A phenylalanine on a helix, with leucines, alanines, a valine and a methionine for company, marked out the site we were looking at. Charged and polar side chains completed this surface, which belonged to a Streptomyces protein containing a DNA primase/polymerase bifunctional N-terminal domain.

Here was the target: MPTNALPWTLPADCSVRMLPAGRWWDAVHVPRALGEHALRLLGDATGAVIDDPGGKRLAWLVEPGAADLWDMSRLPRVELRGSATFIYVPGVDRTEGPGVHWRVPLAPGRYLTEPAFLLAVLQMATRVAR

And here was the starting minibinder, 90 residues long: NVMEETEKIIKEIAEEKKKEVKKGEFKGFSNFDDKVYYKTLFSFALEISDIIEEKFPNLDEEEWKEVSDYIIPKLKKVLKELKELIKEKQ

Predicted structure:
């Protein structure tokens, strides 16, 4: 019951909706190849992950403002979505395509990813030789 | 080769941290909850990754993927050893 009380989640039978970032979470959008690698490195430490097959991106949810001080010069293909932006959010049990879905489903007390962990694995996964 | 150097660096950091634990100077974790564990793990992983990037600035994407995928499992073993040393000290 507590997990179903999140004010922003969509019902089980729901389609995909645009929700504002910056209120309950910020979103970290990552190109698929980079994101798959980062997810592998994070392992059990990851929070929920949104998969957008059409955009070829994965998205992590972090505490609002947590990524504001990140050095984005080391993460050139990563996009941060905070206040004044929107992201597509799938219904809570939409865990497969086609279309936007949860790659890693919502879980009680673990849907946000610790910003420091995410930053570290993104920096590790980013190819620097190019 | 880069994998041999990566293993060497991991071993050097492991030995350094073991010495710090034995001297009572290690600050990595005072208890063993999951948040402290993962913070330590990813901090070490990033430190090692930065060292490798500096030493091998011309790795291609596949080489870099291999290095980065190697680091995390090896560090988990190191942290297990450090946990046992800290436990023995208590």

That phenylalanine was target Phe117. The binder's second helix lay against it and its nonpolar neighbours, while the third helix reached target His37, Arg40 and Met124. All structures and binding effects here were model predictions, and experiments might tell a different story. Each step mutated the best binder so far, which I'll call the incumbent.

## Step 1: Tyr38 and Phe42

We began with p.Tyr38Phe + p.Phe42Met. Both original rings rested on target Ala45 and Phe117, and Phe42 also reached target Leu42 and Val121. The predicted effect was strongly negative. The variant could not be placed reliably on the target, so we can only infer that the lost hydroxyl, the lost ring or both had mattered.

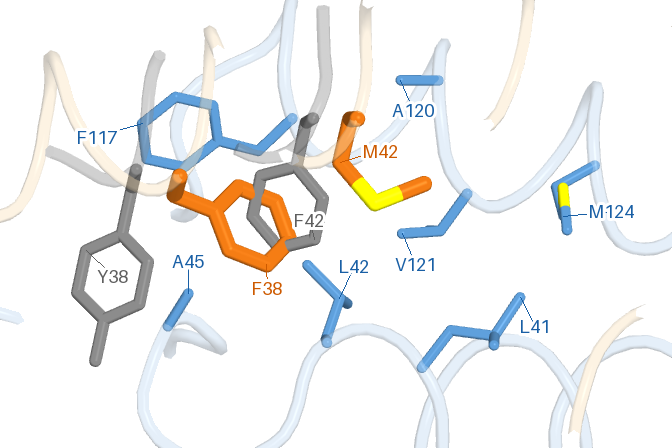
Here are p.Tyr38Phe + p.Phe42Met near target Leu42, Ala45 and Phe117, with old side chains gray, new ones orange and target residues blue. Each close-up shows one of several predicted models, with close polar atoms joined by dashes; a bond that most other predictions lack is treated as absent in the text.

## Step 2: Tyr38 and Leu46

Next came p.Tyr38Asn + p.Leu46Ile. Tyr38 had covered target Ala45 and Phe117, and Leu46 had met target Ala120 and Gln123. Predicted binding was about the same, and the incumbent stayed. Asn38 still touched target Phe117, suggesting that a ring was optional here. Ile46 only grazed the surface, though a new salt bridge from binder Asp50 to target Arg127 may have compensated.

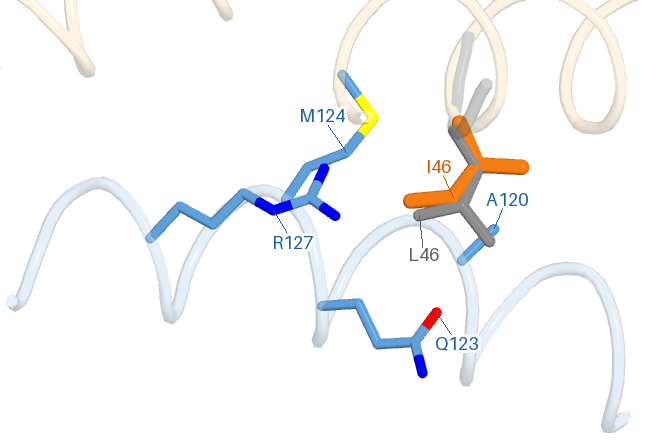
This is p.Leu46Ile beside target Ala120, Gln123, Met124 and Arg127.

## Step 3: Tyr37 and Lys39

In p.Tyr37Phe + p.Lys39Arg, the old tyrosine had no lasting target contact, and the lysine just brushed target Phe117. The predicted effect was neutral, so neither mutation was kept. Arg39 lay more fully against that ring, as arginine's flat end group often does, but this and added contacts elsewhere brought no evident gain.

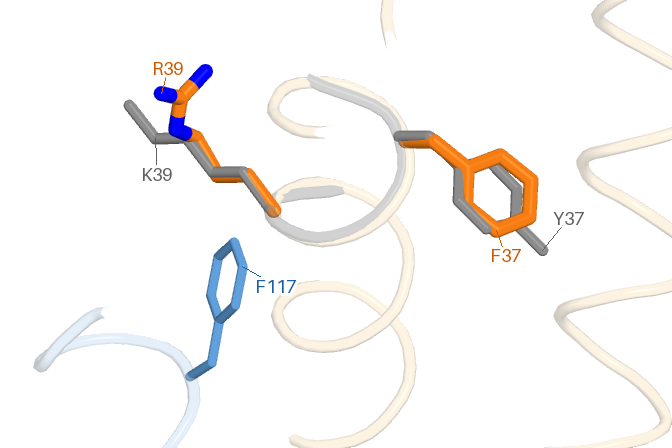
The pair p.Tyr37Phe + p.Lys39Arg appears with target Phe117.

## Step 4: Lys35 and Leu46

What about p.Lys35Gly + p.Leu46Gly? Lys35 had formed a salt bridge with target Glu114, while Leu46 sat on target Ala120 and Gln123. This variant was predicted to bind far worse. The glycines hardly reached the target. Glycine offers no side chain and tends to loosen helices, so both packing and the second helix's stability may have suffered.

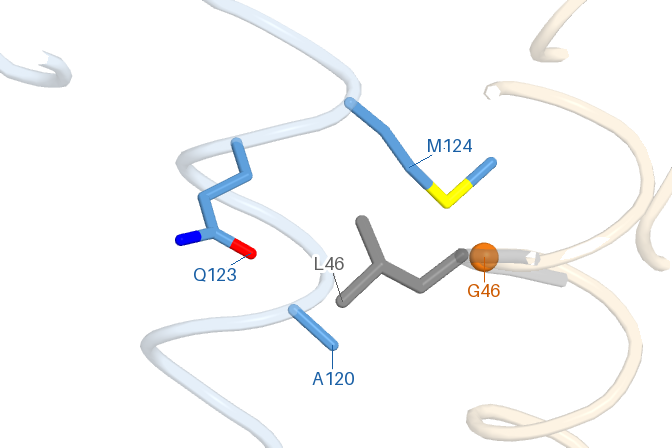
Target Ala120, Gln123 and Met124 are drawn around p.Leu46Gly.

## Step 5: Phe42 and Leu59

With p.Phe42Asp + p.Leu59Ile, we returned to the ring lying among target Leu42, Ala45, Phe117 and Val121. Leu59, in a binder loop, had only skimmed target Arg127. The predicted effect was large and negative, and no trustworthy binding arrangement emerged. The likelier cause was the aspartate, since burying a charge among nonpolar groups is costly.

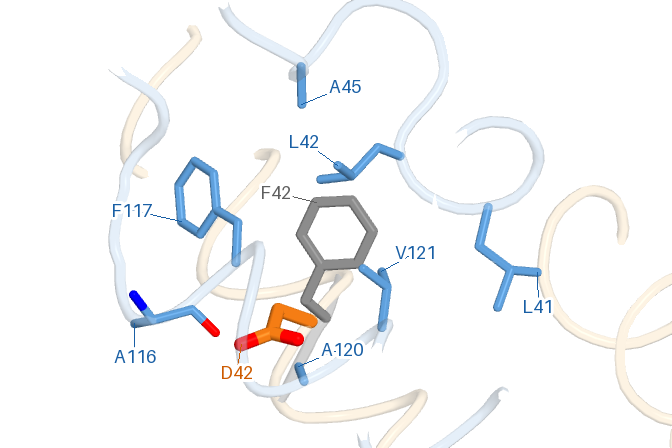
The p.Phe42Asp variant is laid onto the earlier pose, near target Leu42, Phe117 and Val121.

## Step 6: Lys35 and Lys39

Then came p.Lys35Tyr + p.Lys39Arg. The first lysine had paired with target Glu114, and the second had lightly touched target Phe117. The design was predicted to bind better and became the incumbent. Tyr35 leaned on both target residues, and Arg39 on Phe117. Because Arg39 had brought no gain in step 3, the tyrosine's broad face plausibly helped, alone or together with the arginine.

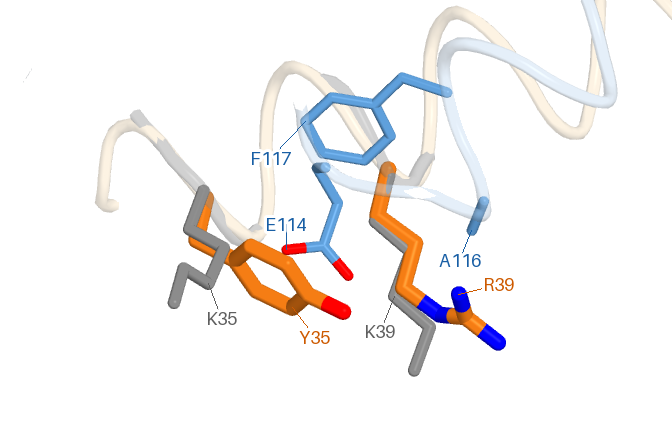
Here p.Lys35Tyr + p.Lys39Arg is seen with target Glu114, Ala116 and Phe117.

## Step 7: Phe42 and Lys65

The new incumbent received p.Phe42Ile + p.Lys65Ser. Phe42 had occupied the nonpolar patch, and Lys65 had rested on target His37, near the like charge of target Arg40. The result was predicted to bind far worse, and its placement was uncertain. Isoleucine is hydrophobic too, so the patch may have needed a ring's size and shape, although losing Lys65 could have contributed.

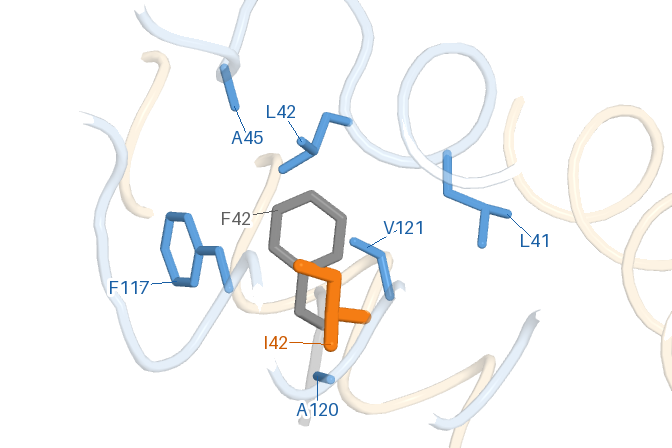
This view shows p.Phe42Ile with target Leu42, Ala45, Phe117 and Val121.

## Step 8: Asp50 and Ile72

Before p.Asp50Glu + p.Ile72Phe, the aspartate formed a salt bridge with target Arg127 and the isoleucine touched target Leu41. The predicted effect was sharply negative. Glu50 kept the bridge, and Phe72 reached target Leu41 and Met124, but binder Asp69 lost its hydrogen bond to target His37. Perhaps the bulkier ring disturbed the seating of the third helix.

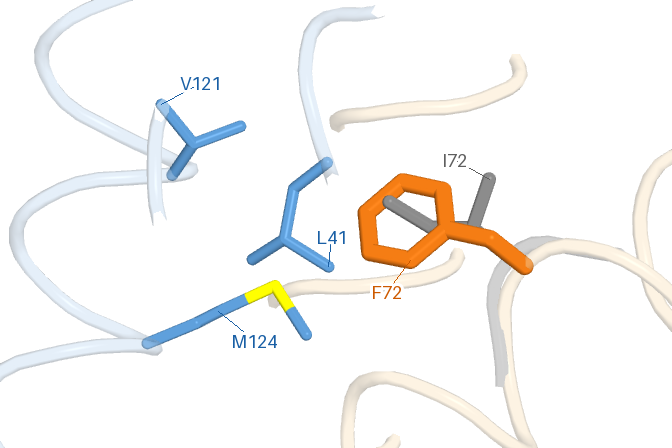
Target Leu41, Val121 and Met124 accompany p.Ile72Phe.

## Step 9: Ser49 and Glu53

The mutations p.Ser49Glu + p.Glu53Arg changed two partners of target Arg127. Ser49 had hydrogen-bonded to it while touching target Met124, and Glu53 had made a salt bridge. This binder was predicted to bind much worse. Glu49 retained only the methionine contact. Arg53 found hydrogen bonds to the target backbone but sat near target Arg130, so repulsion and the lost pairings probably outweighed them.

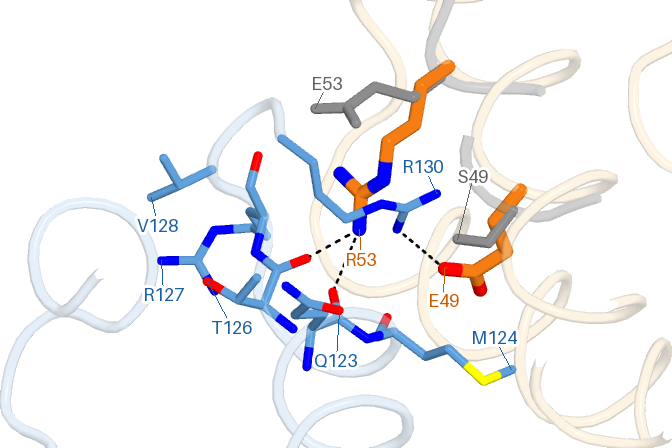
We see p.Ser49Glu + p.Glu53Arg near target Met124, Arg127 and Arg130.

## Step 10: Ser49 and Leu59

In p.Ser49Val + p.Leu59Arg, that same serine, against target Met124 and Arg127, changed along with a loop leucine that had no stable contact. The predicted effect was negative. Val49 touched both target residues, but its side chain could not hydrogen-bond, and Arg59 brought positive charge near target Arg130. Either could explain the decline.

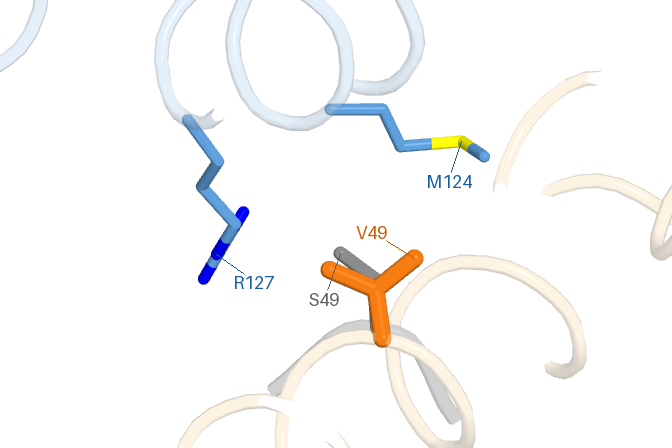
This is p.Ser49Val beside target Met124 and Arg127.

## Step 11: Phe42 and Glu53

Next, p.Phe42Asn + p.Glu53Asp replaced the ring on the nonpolar patch and the glutamate paired with target Arg127. A large negative effect was predicted. Asp53 preserved the salt bridge, but the binder shifted: Asn42 met target Leu119, and binder Tyr35 left target Glu114 and Phe117. A small polar side chain apparently could not anchor the helix as the ring had.

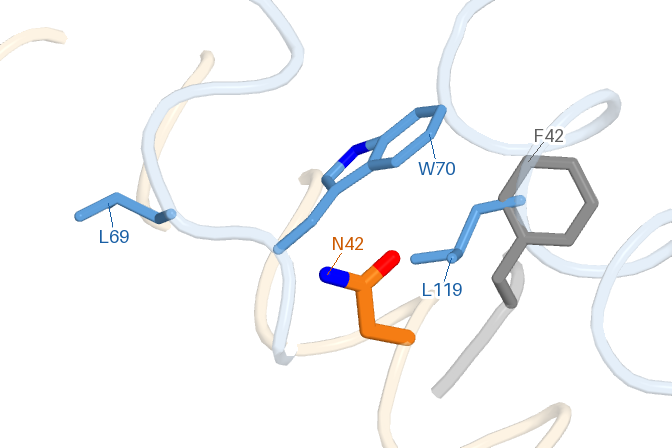
With the old binder laid onto the new pose, p.Phe42Asn appears near target Leu69, Trp70 and Leu119.

## Step 12: Tyr35 and Lys65

For p.Tyr35Asp + p.Lys65Tyr, recall that Tyr35 covered target Glu114 and Phe117, while Lys65 touched target His37. The variant was predicted to bind worse. Tyr65 maintained the histidine contact, whereas Asp35 gave up the packing and faced the negative charge of target Glu114, making it the more likely cause.

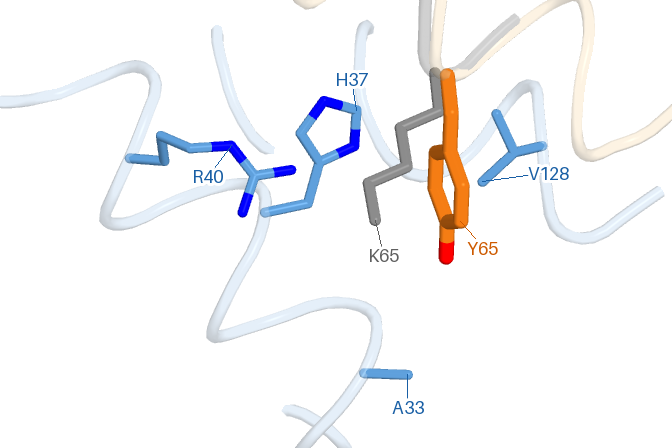
Target Ala33, His37, Arg40 and Val128 are shown around p.Lys65Tyr.

## Step 13: Lys27 and Ser68

The pair p.Lys27Asp + p.Ser68Thr altered a loop lysine with no regular target contact and a serine that just reached target His37, Leu41 and Met124. The predicted effect was positive, and both mutations entered the incumbent. Thr68 hydrogen-bonded to the histidine and settled against the other two, while Asp27 stayed out of contact. Threonine's extra methyl may have improved the fit, but the loop's charge reversal could equally have mattered.

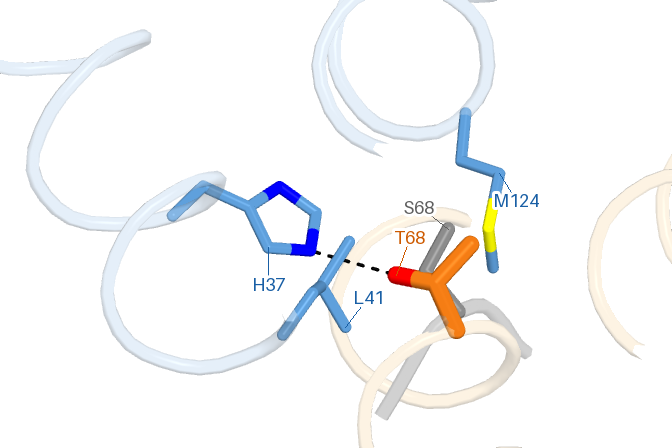
Here is p.Ser68Thr with target His37, Leu41 and Met124.

## Step 14: Ser30 and Pro73

Neither residue replaced in p.Ser30Glu + p.Pro73Lys had consistently touched the target. This design was predicted to bind better and took over as incumbent. The new side chains also lacked steady partners, though binder Asp69 now pressed against target Arg40. Contacts explained little here; removing a proline may have steadied the third helix.

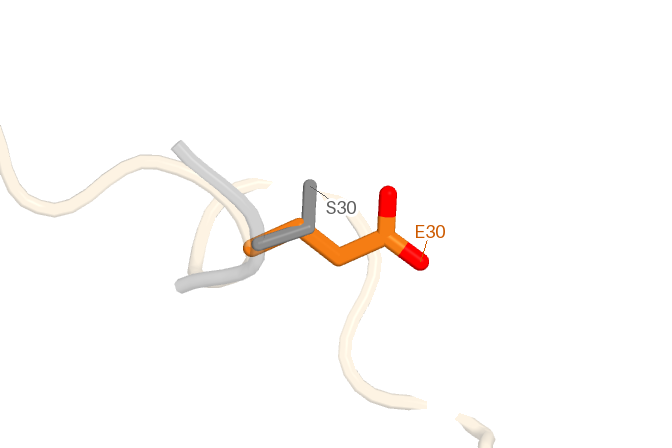
No target residue lies close enough to be drawn with p.Ser30Glu.

## Step 15: Asp50 and Glu61

Then p.Asp50Trp + p.Glu61Gln replaced two acidic residues, neither in steady contact with the target in this incumbent. Predicted binding hardly moved, and the pair was dropped. Trp50 met target Ala129 and Gln61 grazed target Arg127, contacts that were perhaps too peripheral to count.

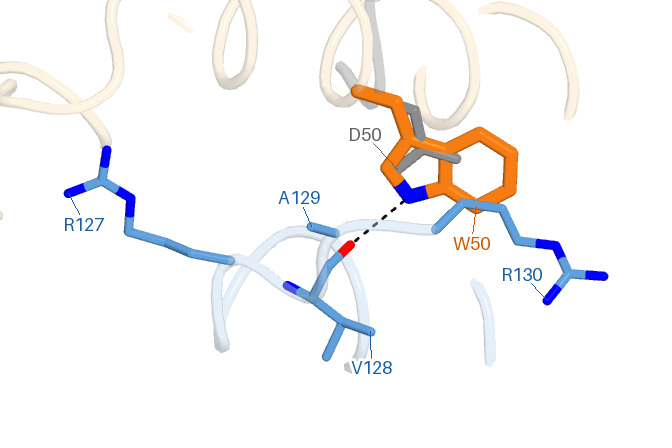
This view places p.Asp50Trp by target Arg127, Val128, Ala129 and Arg130.

## Step 16: Glu61 and Lys65

With p.Glu61Asp + p.Lys65Ile, the same free glutamate changed alongside the lysine on target His37. The predicted effect was negligible, leaving the incumbent in place. Asp61 found no partner and Ile65 kept the histidine contact, suggesting that this packing did not depend on charge.

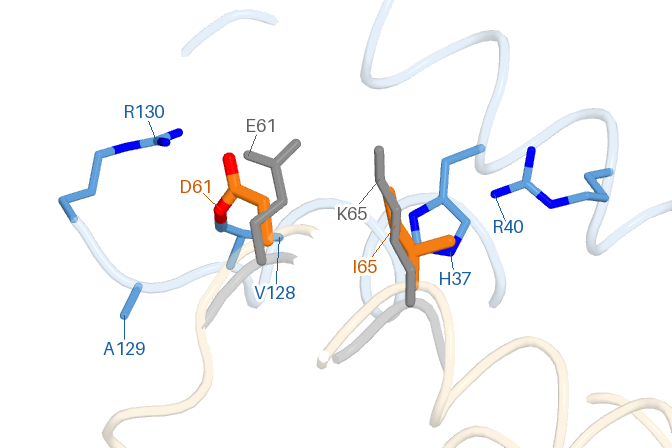
We see p.Glu61Asp + p.Lys65Ile with target His37, Arg40 and Val128.

## Step 17: Ser43 and Thr68

In p.Ser43Lys + p.Thr68Ser, the old serine had no persistent target contact, while the threonine engaged target His37, Leu41 and Met124. The variant was predicted to bind about as well, and the incumbent remained. Lys43 made no steady contact, and Ser68 kept the hydrogen bond to the histidine but lost the packing. That cautioned against crediting step 13 to the methyl alone.

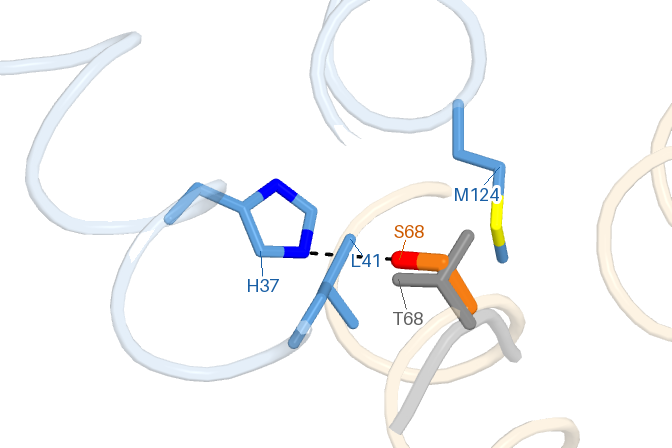
Target His37, Leu41 and Met124 are drawn beside p.Thr68Ser.

## What the predictions favored

The best design carried p.Lys27Asp + p.Ser30Glu + p.Lys35Tyr + p.Lys39Arg + p.Ser68Thr + p.Pro73Lys. It was predicted to bind far better than the start, with a confidently modelled interface.

Its sequence was: NVMEETEKIIKEIAEEKKKEVKKGEFDGFENFDDYVYYRTLFSFALEISDIIEEKFPNLDEEEWKEVTDYIIKKLKKVLKELKELIKEKQ

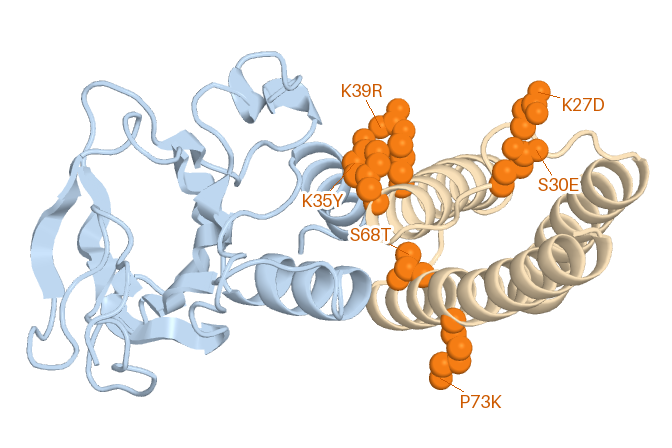
The whole final complex shows the target in pale blue, the binder in pale orange and side chains that differ from the start as orange spheres.

So what did this target want? Above all, the predictions favored phenylalanine at binder position 42, against target Leu42, Ala45, Phe117 and Val121. Every variant lacking it was predicted to bind far worse, though each carried a second mutation. Around target Phe117, they favored binder Tyr35 with Arg39, while position 38 accepted tyrosine or asparagine. Binder Ala45, Leu46 and Ser49 covered target Met124.

On the third helix, binder Trp64 hydrogen-bonded to that methionine's backbone, and binder Asp69 paired with target Arg40. Target His37 was served by lysine or isoleucine at binder position 65 and a small hydroxyl side chain at 68. Replacing this helix's proline was part of a favorable pair.

With the caution that mutations always came in twos, the predictions argued against glycines on the second helix's binding face, a bulky ring at binder position 72, giving up binder Ser49, negative charge beside target Glu114, and positive charge near target Arg130.